Substitutions in a nanobody designed against ferredoxin III

The target was bacterial ferredoxin III, a member of a family of iron-sulfur electron carriers. The site consisted mostly of loops and included hydrophobic side chains, exposed backbone, several basic residues and a strongly acidic stretch.

Target sequence: MRVFTTRGGKEWIPRYVFSIDKDNCIGCGRCYKVCGRDVLSLVEQDEDNDEDIKPYMDIANPDNCIGCEACSRVCPKKCFTHMEVQA

Starting nanobody: QVQLVESGGGLVQPGGSLRLSCAASGIDSDDYYMGWYRQAPGKQRELVARSSGDIPYRYADSVKGRFTISRDNDKSTVYLQMNSLKPEDTAVYYCNIRVLDDYYLTWEKSWGQGTQVTVSS

This is the structural model for those sequences.
């Protein structure tokens, strides 16, 4: 298991993104903006009318995740699940 | 309320270029989408380009590599740069903005009035 510390020596255990509740997601994009590590992508459902899209956030590149949970903290609908990974 | 005023349409020969502008006011939030749509006579309005905030993420296949959605540095104007225009691009072009109401977590859409683009020899 990887354990990190803050500058002051406090231990911090990464919790990596595991899943997103896409039905609850409103597509606001806050998590996409705060991540900055290309972990997430905005996806549109297949629809007949592009004007009525229901976008949601998807995990595109999970290997880029550092486990900081910033995406979960900004999500107004609490769509994220994070997990520790044993090394 | 977001207010949208489009301009920049006109008549151009095939292979030409146009830059559409959408003057946008009242966008106080970082939680928004911008889009350009078009409607040709007898057809349904279709997506041309869409961005999440200032980040383009979707272009219609028919315009990829030819059109670019962008916004100027002071955030007052949304652009659609249209290059290598074809007769099939002839349509009324509409600017669209969706802004998230942070209190209710609901989207509010606004449309411009449209600007005509005609590509003809």
């Amino acid at each position: 298991m990887r354990v990190f510390t803050t500058r002051g020596g406090k231990e911090w255990i990464p919790r990596y993104v595991f899943s997103i509740d896409k039905d609850n997601c409103i597509g606001c994009g806050r998590c996409y903006k705060v991540c900055g590590r290309d972990v997430l992508s905005l996806v549109e459902q297949d629809e007949d009318n592009d004007e009525d899209i229901k976008p949601y956030m998807d995990i595109a590149n999970p290997d880029n995740c550092i486990g900081c949970e910033a995406c979960s903290r900004v999500c107004p609908k609490k769509c994220f699940t994070h997990m520790e990974v044993q090394a | 309320q977001v207010q949208l005023v489009e301009s920049g349409g006109g008549l151009v020969q095939p292979g030409g270029s146009l830059r559409l502008s959408c003057a946008a006011s009242g966008i106080d939030s970082d939680d928004y989408y911008m889009g350009w749509y078009r409607q040709a006579p007898g057809k349904q309005r279709e997506l041309v380009a869409r961005s999440s905030g200032d980040i383009p993420y979707r272009y219609a296949d028919s315009v990829k590599g030819r059109f670019t959605i962008s916004r100027d540095n002071d955030k007052s104007t949304v652009y659609l740069q249209m290059n290598s225009l074809k007769p099939e691009d002839t349509a009324v072009y509409y600017c669209n903005i969706r802004v998230l109401d942070d209190y209710y977590l609901t989207w509010e859409k606004s449309w411009g009035q449209g600007t005509q683009v005609t590509v003809s020899s």

Nothing here was measured: the structures were predicted, and every outcome was inferred from them. Each round modified the best design so far, called the reference, and was compared with it. Residues are numbered sequentially along each chain, not by an antibody scheme, and belong to the nanobody unless marked as the target's.

Round 1. Tyr33Phe/Tyr57Phe removed two hydroxyls. In CDR1, Tyr33 had hydrogen-bonded to the backbone of target Gly27 and touched target Leu42 and Pro55. In CDR2, Tyr57 had touched target Leu42 and hydrogen-bonded to target Glu44. Predicted binding was weaker. Phe33 kept only target Pro55 and Phe57 had no steady partner, suggesting that one or both hydroxyls had helped seat the rings.

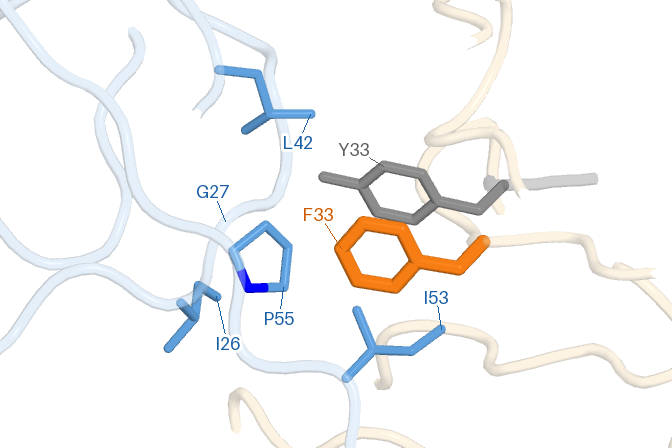
Tyr33Phe near target Gly27, Leu42 and Pro55, with the old side chain gray, the new one orange and target residues blue. In every panel, a dashed line is a polar contact in that particular model; only those that persist from model to model count as bonds in the text.

Round 2. Asp31Glu/Ser52Leu lengthened a CDR1 acid paired with target Arg30 and enlarged a CDR2 residue that grazed target Leu42. Predicted binding was essentially unchanged, so the reference stayed. Glu31 kept the salt bridge, and Leu52 rested against target Leu42 without evident net benefit.

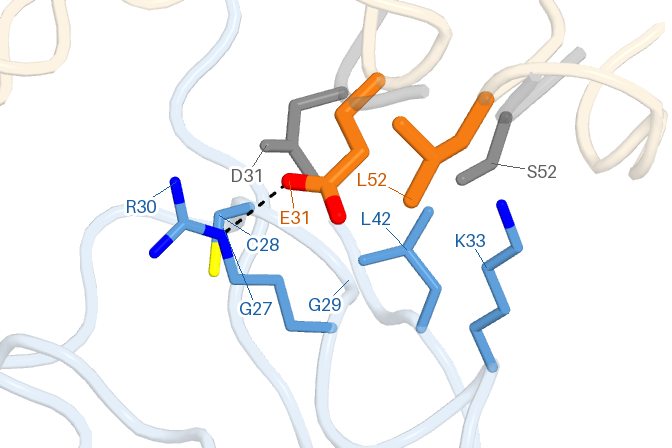
Asp31Glu/Ser52Leu near target Arg30, Lys33 and Leu42.

Round 3. Asp31Glu/Met34Ser/Gly53Glu/Pro56Tyr changed that partner of target Arg30 along with three CDR1 and CDR2 residues lacking steady contacts. Computed binding went up, making this the reference. Glu53 formed a salt bridge with target Lys33, while Tyr56 took over from Tyr57 in touching target Leu42 and hydrogen-bonding to target Glu44. Glu31 kept its bridge and Ser34 had no partner. The CDR2 contacts plausibly helped, though no substitution was isolated.

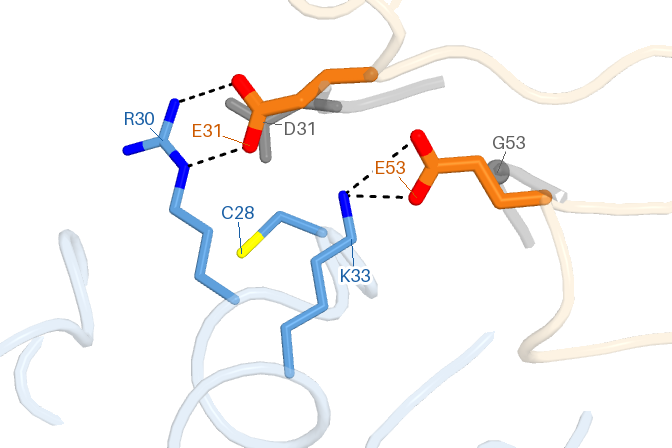
Asp31Glu/Gly53Glu beside target Cys28, Arg30 and Lys33.

Round 4. Tyr33Asn put a small amide in place of the ring that touched target Gly27, Leu42, Ile53 and Pro55. Predicted affinity was about the same, and the reference was retained. Asn33 made no lasting contact, and Tyr56 lost its hydrogen bond. The contacts did not explain this tolerance.

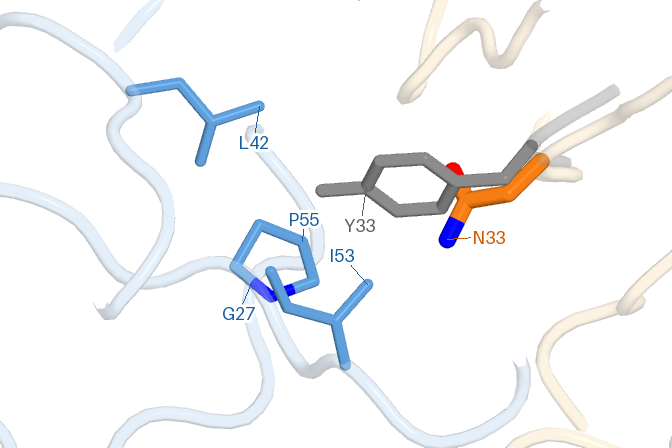
Tyr33Asn with target Gly27, Leu42, Ile53 and Pro55.

Round 5. Arg50Asn/Leu100Gly/Asp102Lys/Leu105Phe altered CDR2 and CDR3. Arg50 had engaged target Glu44, Asp50 and Ile53, and Asp102 had paired with target Arg30. Both leucines had touched target Ile26, with Leu105 also reaching target Pro76 and Lys77. Computed binding fell sharply, and the nanobody could not be placed reliably. Lost hydrophobic contact and a lysine facing target Arg30 were both possible causes.

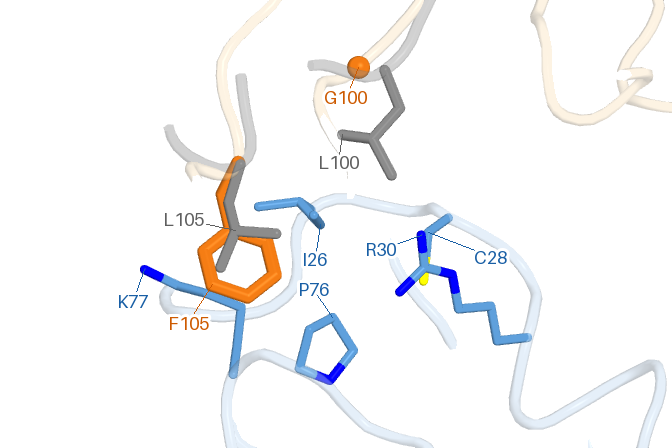
Leu100Gly/Leu105Phe laid onto the earlier design's pose, near target Ile26, Pro76 and Lys77.

Round 6. Tyr33Met/Arg50Met/Arg98Tyr/Trp107Phe replaced residues across all three CDRs that had hydrogen-bonded to the target backbone at Gly27, Asp50, Ile53 and Ile26, respectively. Predicted affinity was far lower. No dependable model of the complex emerged, perhaps because so many backbone anchors were disturbed together.

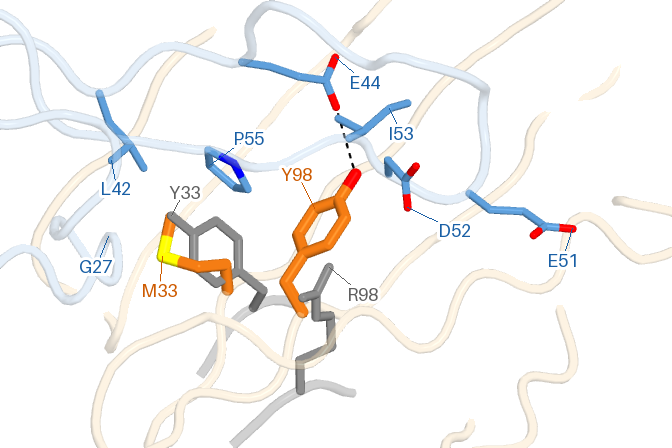
Tyr33Met/Arg98Tyr near target Gly27, Ile53 and Pro55.

Round 7. Glu53Val/Arg98Ile/Asp102Phe/Lys109Arg changed the respective partners of target Lys33, Ile53, Arg30 and Asp52. Predicted binding was greatly reduced. Three salt bridges and the hydrogen bond from Arg98 vanished, and Ile98 and Phe102 only brushed the surface. New hydrogen bonds, including one from Arg109 to the backbone of target Asp50, apparently could not compensate.

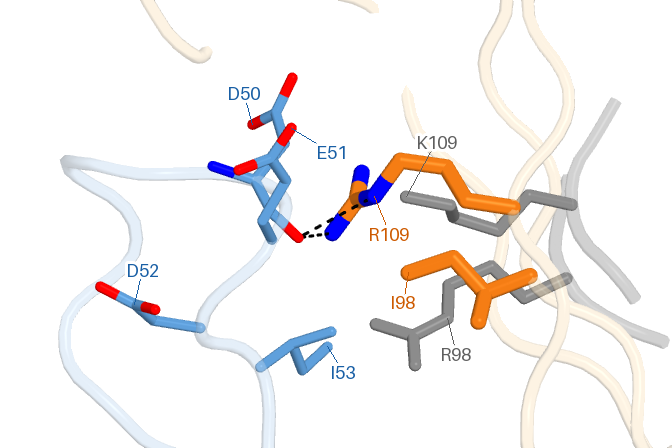
Arg98Ile/Lys109Arg beside target Asp50, Glu51, Asp52 and Ile53.

Round 8. Arg98Asp reversed the charge of the CDR3 residue that lay against target Ile53 and bonded to its backbone. Predicted binding was stronger, and the substitution was carried forward. Asp98 formed a salt bridge with target Lys54, which Tyr33 now touched too. This charge match probably outweighed the loss of the bonds from Arg50 and Tyr56 to target Glu44.

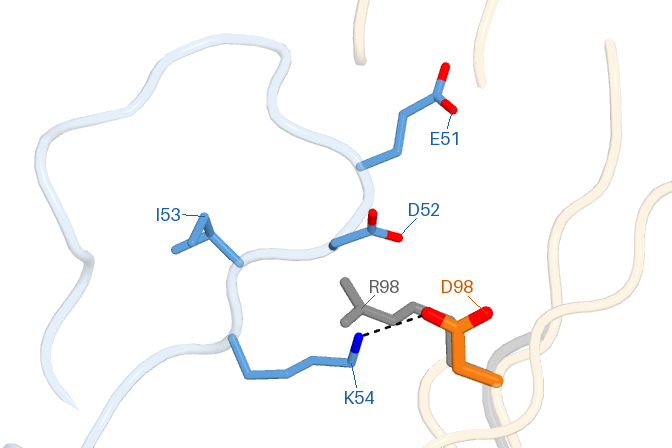
Arg98Asp with target Glu51, Asp52, Ile53 and Lys54.

Round 9. Leu100Gly removed the CDR3 side chain resting on target Ile26. Computed binding went down steeply, leaving no trustworthy pose. Glycine probably cost both hydrophobic contact and loop rigidity, which may also have contributed in round 5.

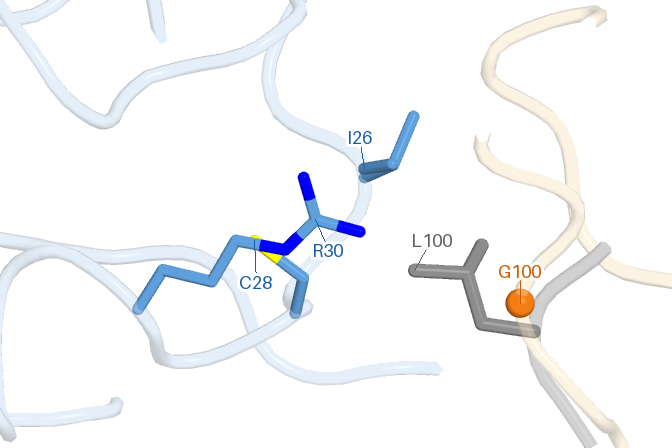
Leu100Gly near target Ile26, Cys28 and Arg30.

Round 10. Tyr33Val/Arg58Lys replaced the ring contacting target Gly27, Lys54 and Pro55, and a CDR2 arginine bridging target Glu44 and Asp48. Predicted affinity was lower. The nanobody shifted, Val33 made no steady contact, and Lys58 paired only with target Glu44. Either substitution could have been responsible.

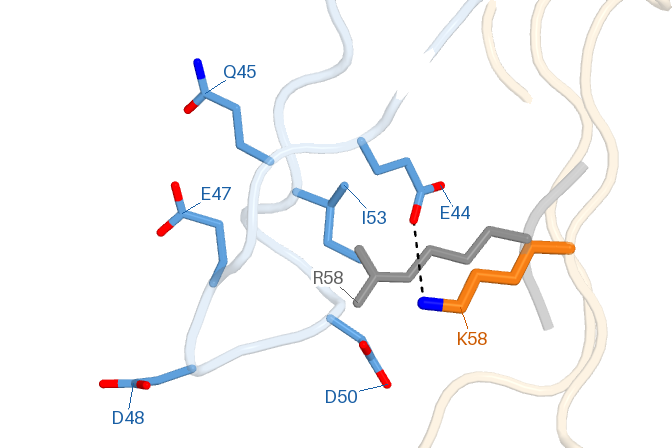
Arg58Lys near target Glu44, Asp48 and Asp50.

Round 11. Asp98Gln exchanged the acid paired with target Lys54 for a longer, neutral amide. The model indicated weaker binding. Gln98 touched target Ile53 and bonded to the backbone of target Glu51, while Tyr33 lost target Lys54. These neutral contacts seemed a poor replacement for the salt bridge.

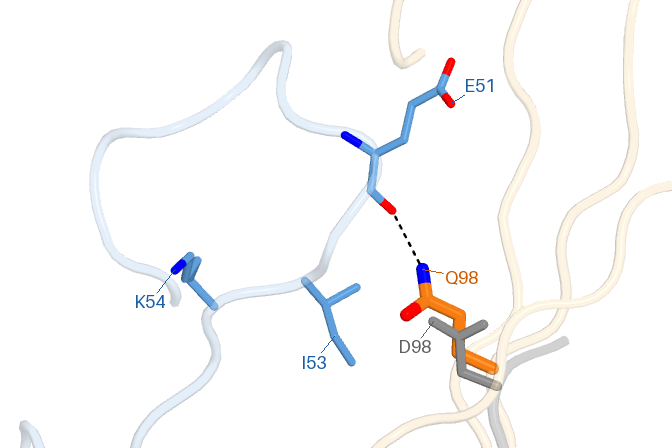
Asp98Gln beside target Glu51, Ile53 and Lys54.

Round 12. Asp28Tyr/Ser52Leu enlarged two residues, in CDR1 and CDR2, that had no steady partners. Predicted binding improved, giving a new reference. Tyr28 had no lasting contact and Leu52 only skimmed target Gly27, Cys28, Gly29 and Leu42, but Glu53 and Ile55 settled against target Lys33. The effect may have been indirect, and neither substitution could be credited alone.

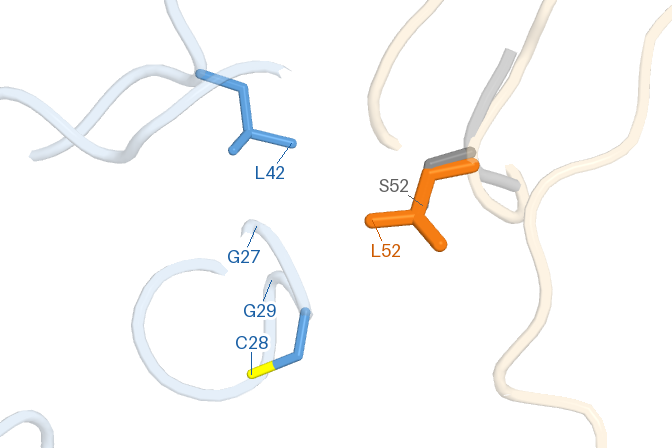
Ser52Leu with target Gly27, Cys28, Gly29 and Leu42.

Round 13. Tyr56Val/Arg58His/Leu105Trp/Trp107Leu reshaped two loops. The CDR2 pair had covered target Leu42, Glu44, Asp48 and Pro55, and the CDR3 pair target Ile26, Cys28, Lys54, Pro76 and Lys77. Predicted binding was much weaker. Val56 and His58 largely disengaged, Leu107 lacked tryptophan's backbone hydrogen bond, and the pose moved. Trp105 reached target Ile26 and Arg30, apparently too little to offset the losses.

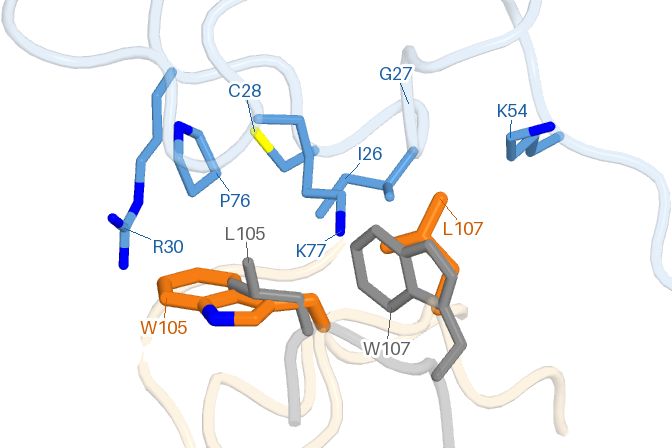
Leu105Trp/Trp107Leu near target Ile26, Gly27, Arg30 and Pro76.

Round 14. Asp98Gly/Asp102Glu removed the acid facing target Lys54 and lengthened the one facing target Arg30. Computed binding went down. Glu102 kept its salt bridge whereas Gly98 had no partner, making position 98 the likelier cause, in line with round 11.

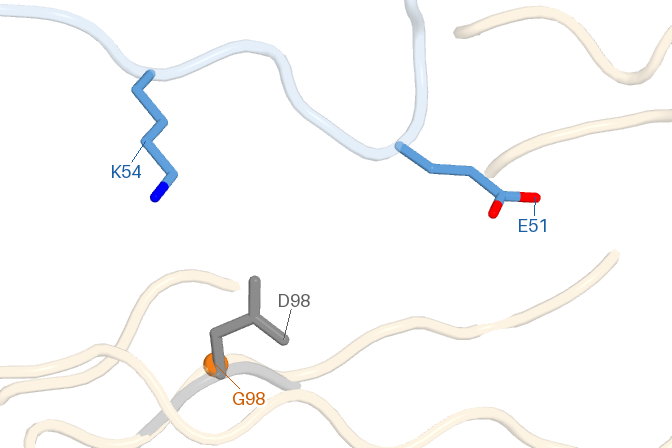
Asp98Gly beside target Glu51 and Lys54.

Round 15. Tyr57Thr/Arg58Gly trimmed a ring that grazed target Glu44 and the arginine paired with target Glu44 and Asp48. Predicted affinity hardly moved, and the reference stood. Neither new residue held a contact, but Arg50 gained a salt bridge to target Glu44, possibly compensating.

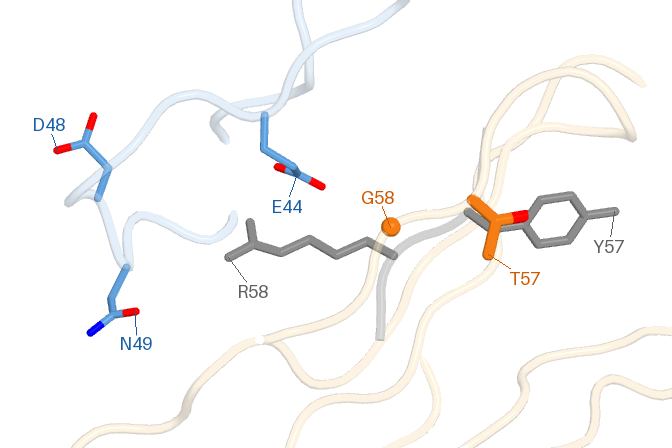
Tyr57Thr/Arg58Gly with target Glu44, Asp48 and Asn49.

Round 16. Leu52Asp/Leu105Val put a charge where leucine had skimmed target Gly27 to Gly29 and Leu42, and shortened the side chain on target Pro76 and Lys77. Predicted binding was reduced. Val105 kept both partners, Asp52 had none, and Asp54 replaced Glu53 at target Lys33. An acid beside that uncharged patch may have rearranged CDR2, although valine could have contributed to the decline.

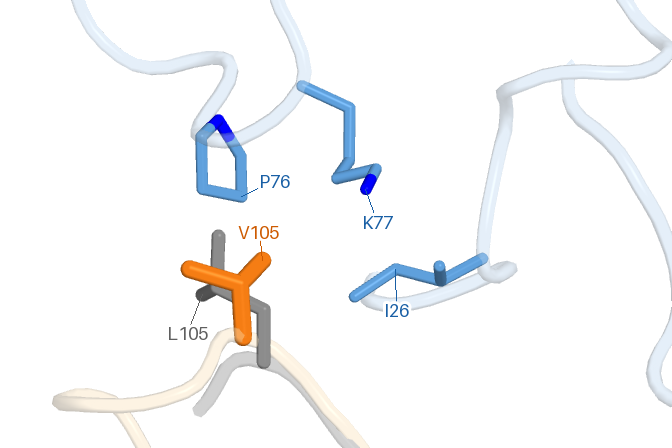
Leu105Val near target Ile26, Pro76 and Lys77.

Round 17. Tyr33Met placed a flexible chain where tyrosine had bonded to target Gly27 and touched target Lys54 and Pro55. Computed binding dropped. Met33 retained the latter two contacts without the hydrogen bond, and Asp98 sat less closely against target Lys54. Since asparagine had been tolerated in round 4, tyrosine may have mattered more once Asp98 engaged that lysine.

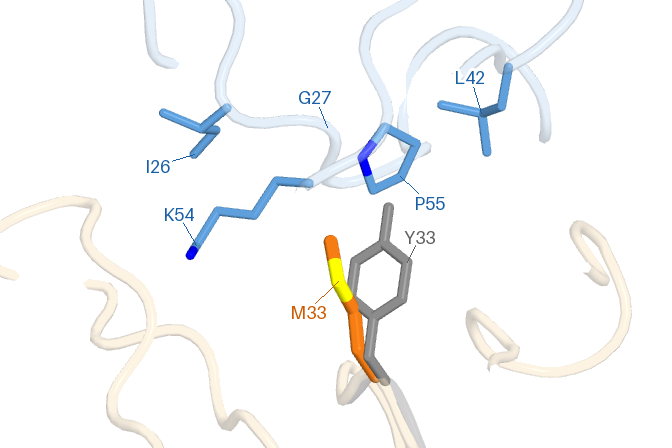
Tyr33Met beside target Gly27, Lys54 and Pro55.

The best design came from round 12 and carried Asp28Tyr/Asp31Glu/Met34Ser/Ser52Leu/Gly53Glu/Pro56Tyr/Arg98Asp. Its predicted binding was far stronger than that of the starting nanobody, and its interface was modelled with confidence.

Final nanobody: QVQLVESGGGLVQPGGSLRLSCAASGIYSDEYYSGWYRQAPGKQRELVARSLEDIYYRYADSVKGRFTISRDNDKSTVYLQMNSLKPEDTAVYYCNIDVLDDYYLTWEKSWGQGTQVTVSS

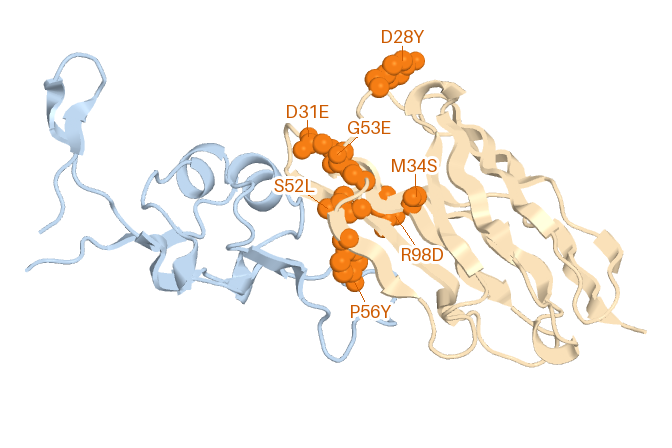
The final complex, with the target pale blue, the nanobody pale orange and side chains that differ from the start as orange spheres.

Against this target, the predictions most clearly favored three features, each tested by single substitutions: a hydrophobic leucine at position 100 on target Ile26, an acid at 98 facing target Lys54, and, alongside that acid, a tyrosine at 33 reaching the backbone of target Gly27. Combined substitutions gave less direct support to acids at 53 and 102 for target Lys33 and Arg30, leucine at 52, aromatic Tyr56, and backbone hydrogen bonds from Arg50 and Trp107. Tyr57 and Arg58 could be replaced together at little predicted cost. The predictions disfavored glycine at 100, a neutral or basic residue at 98, and replacing several polar anchors at once.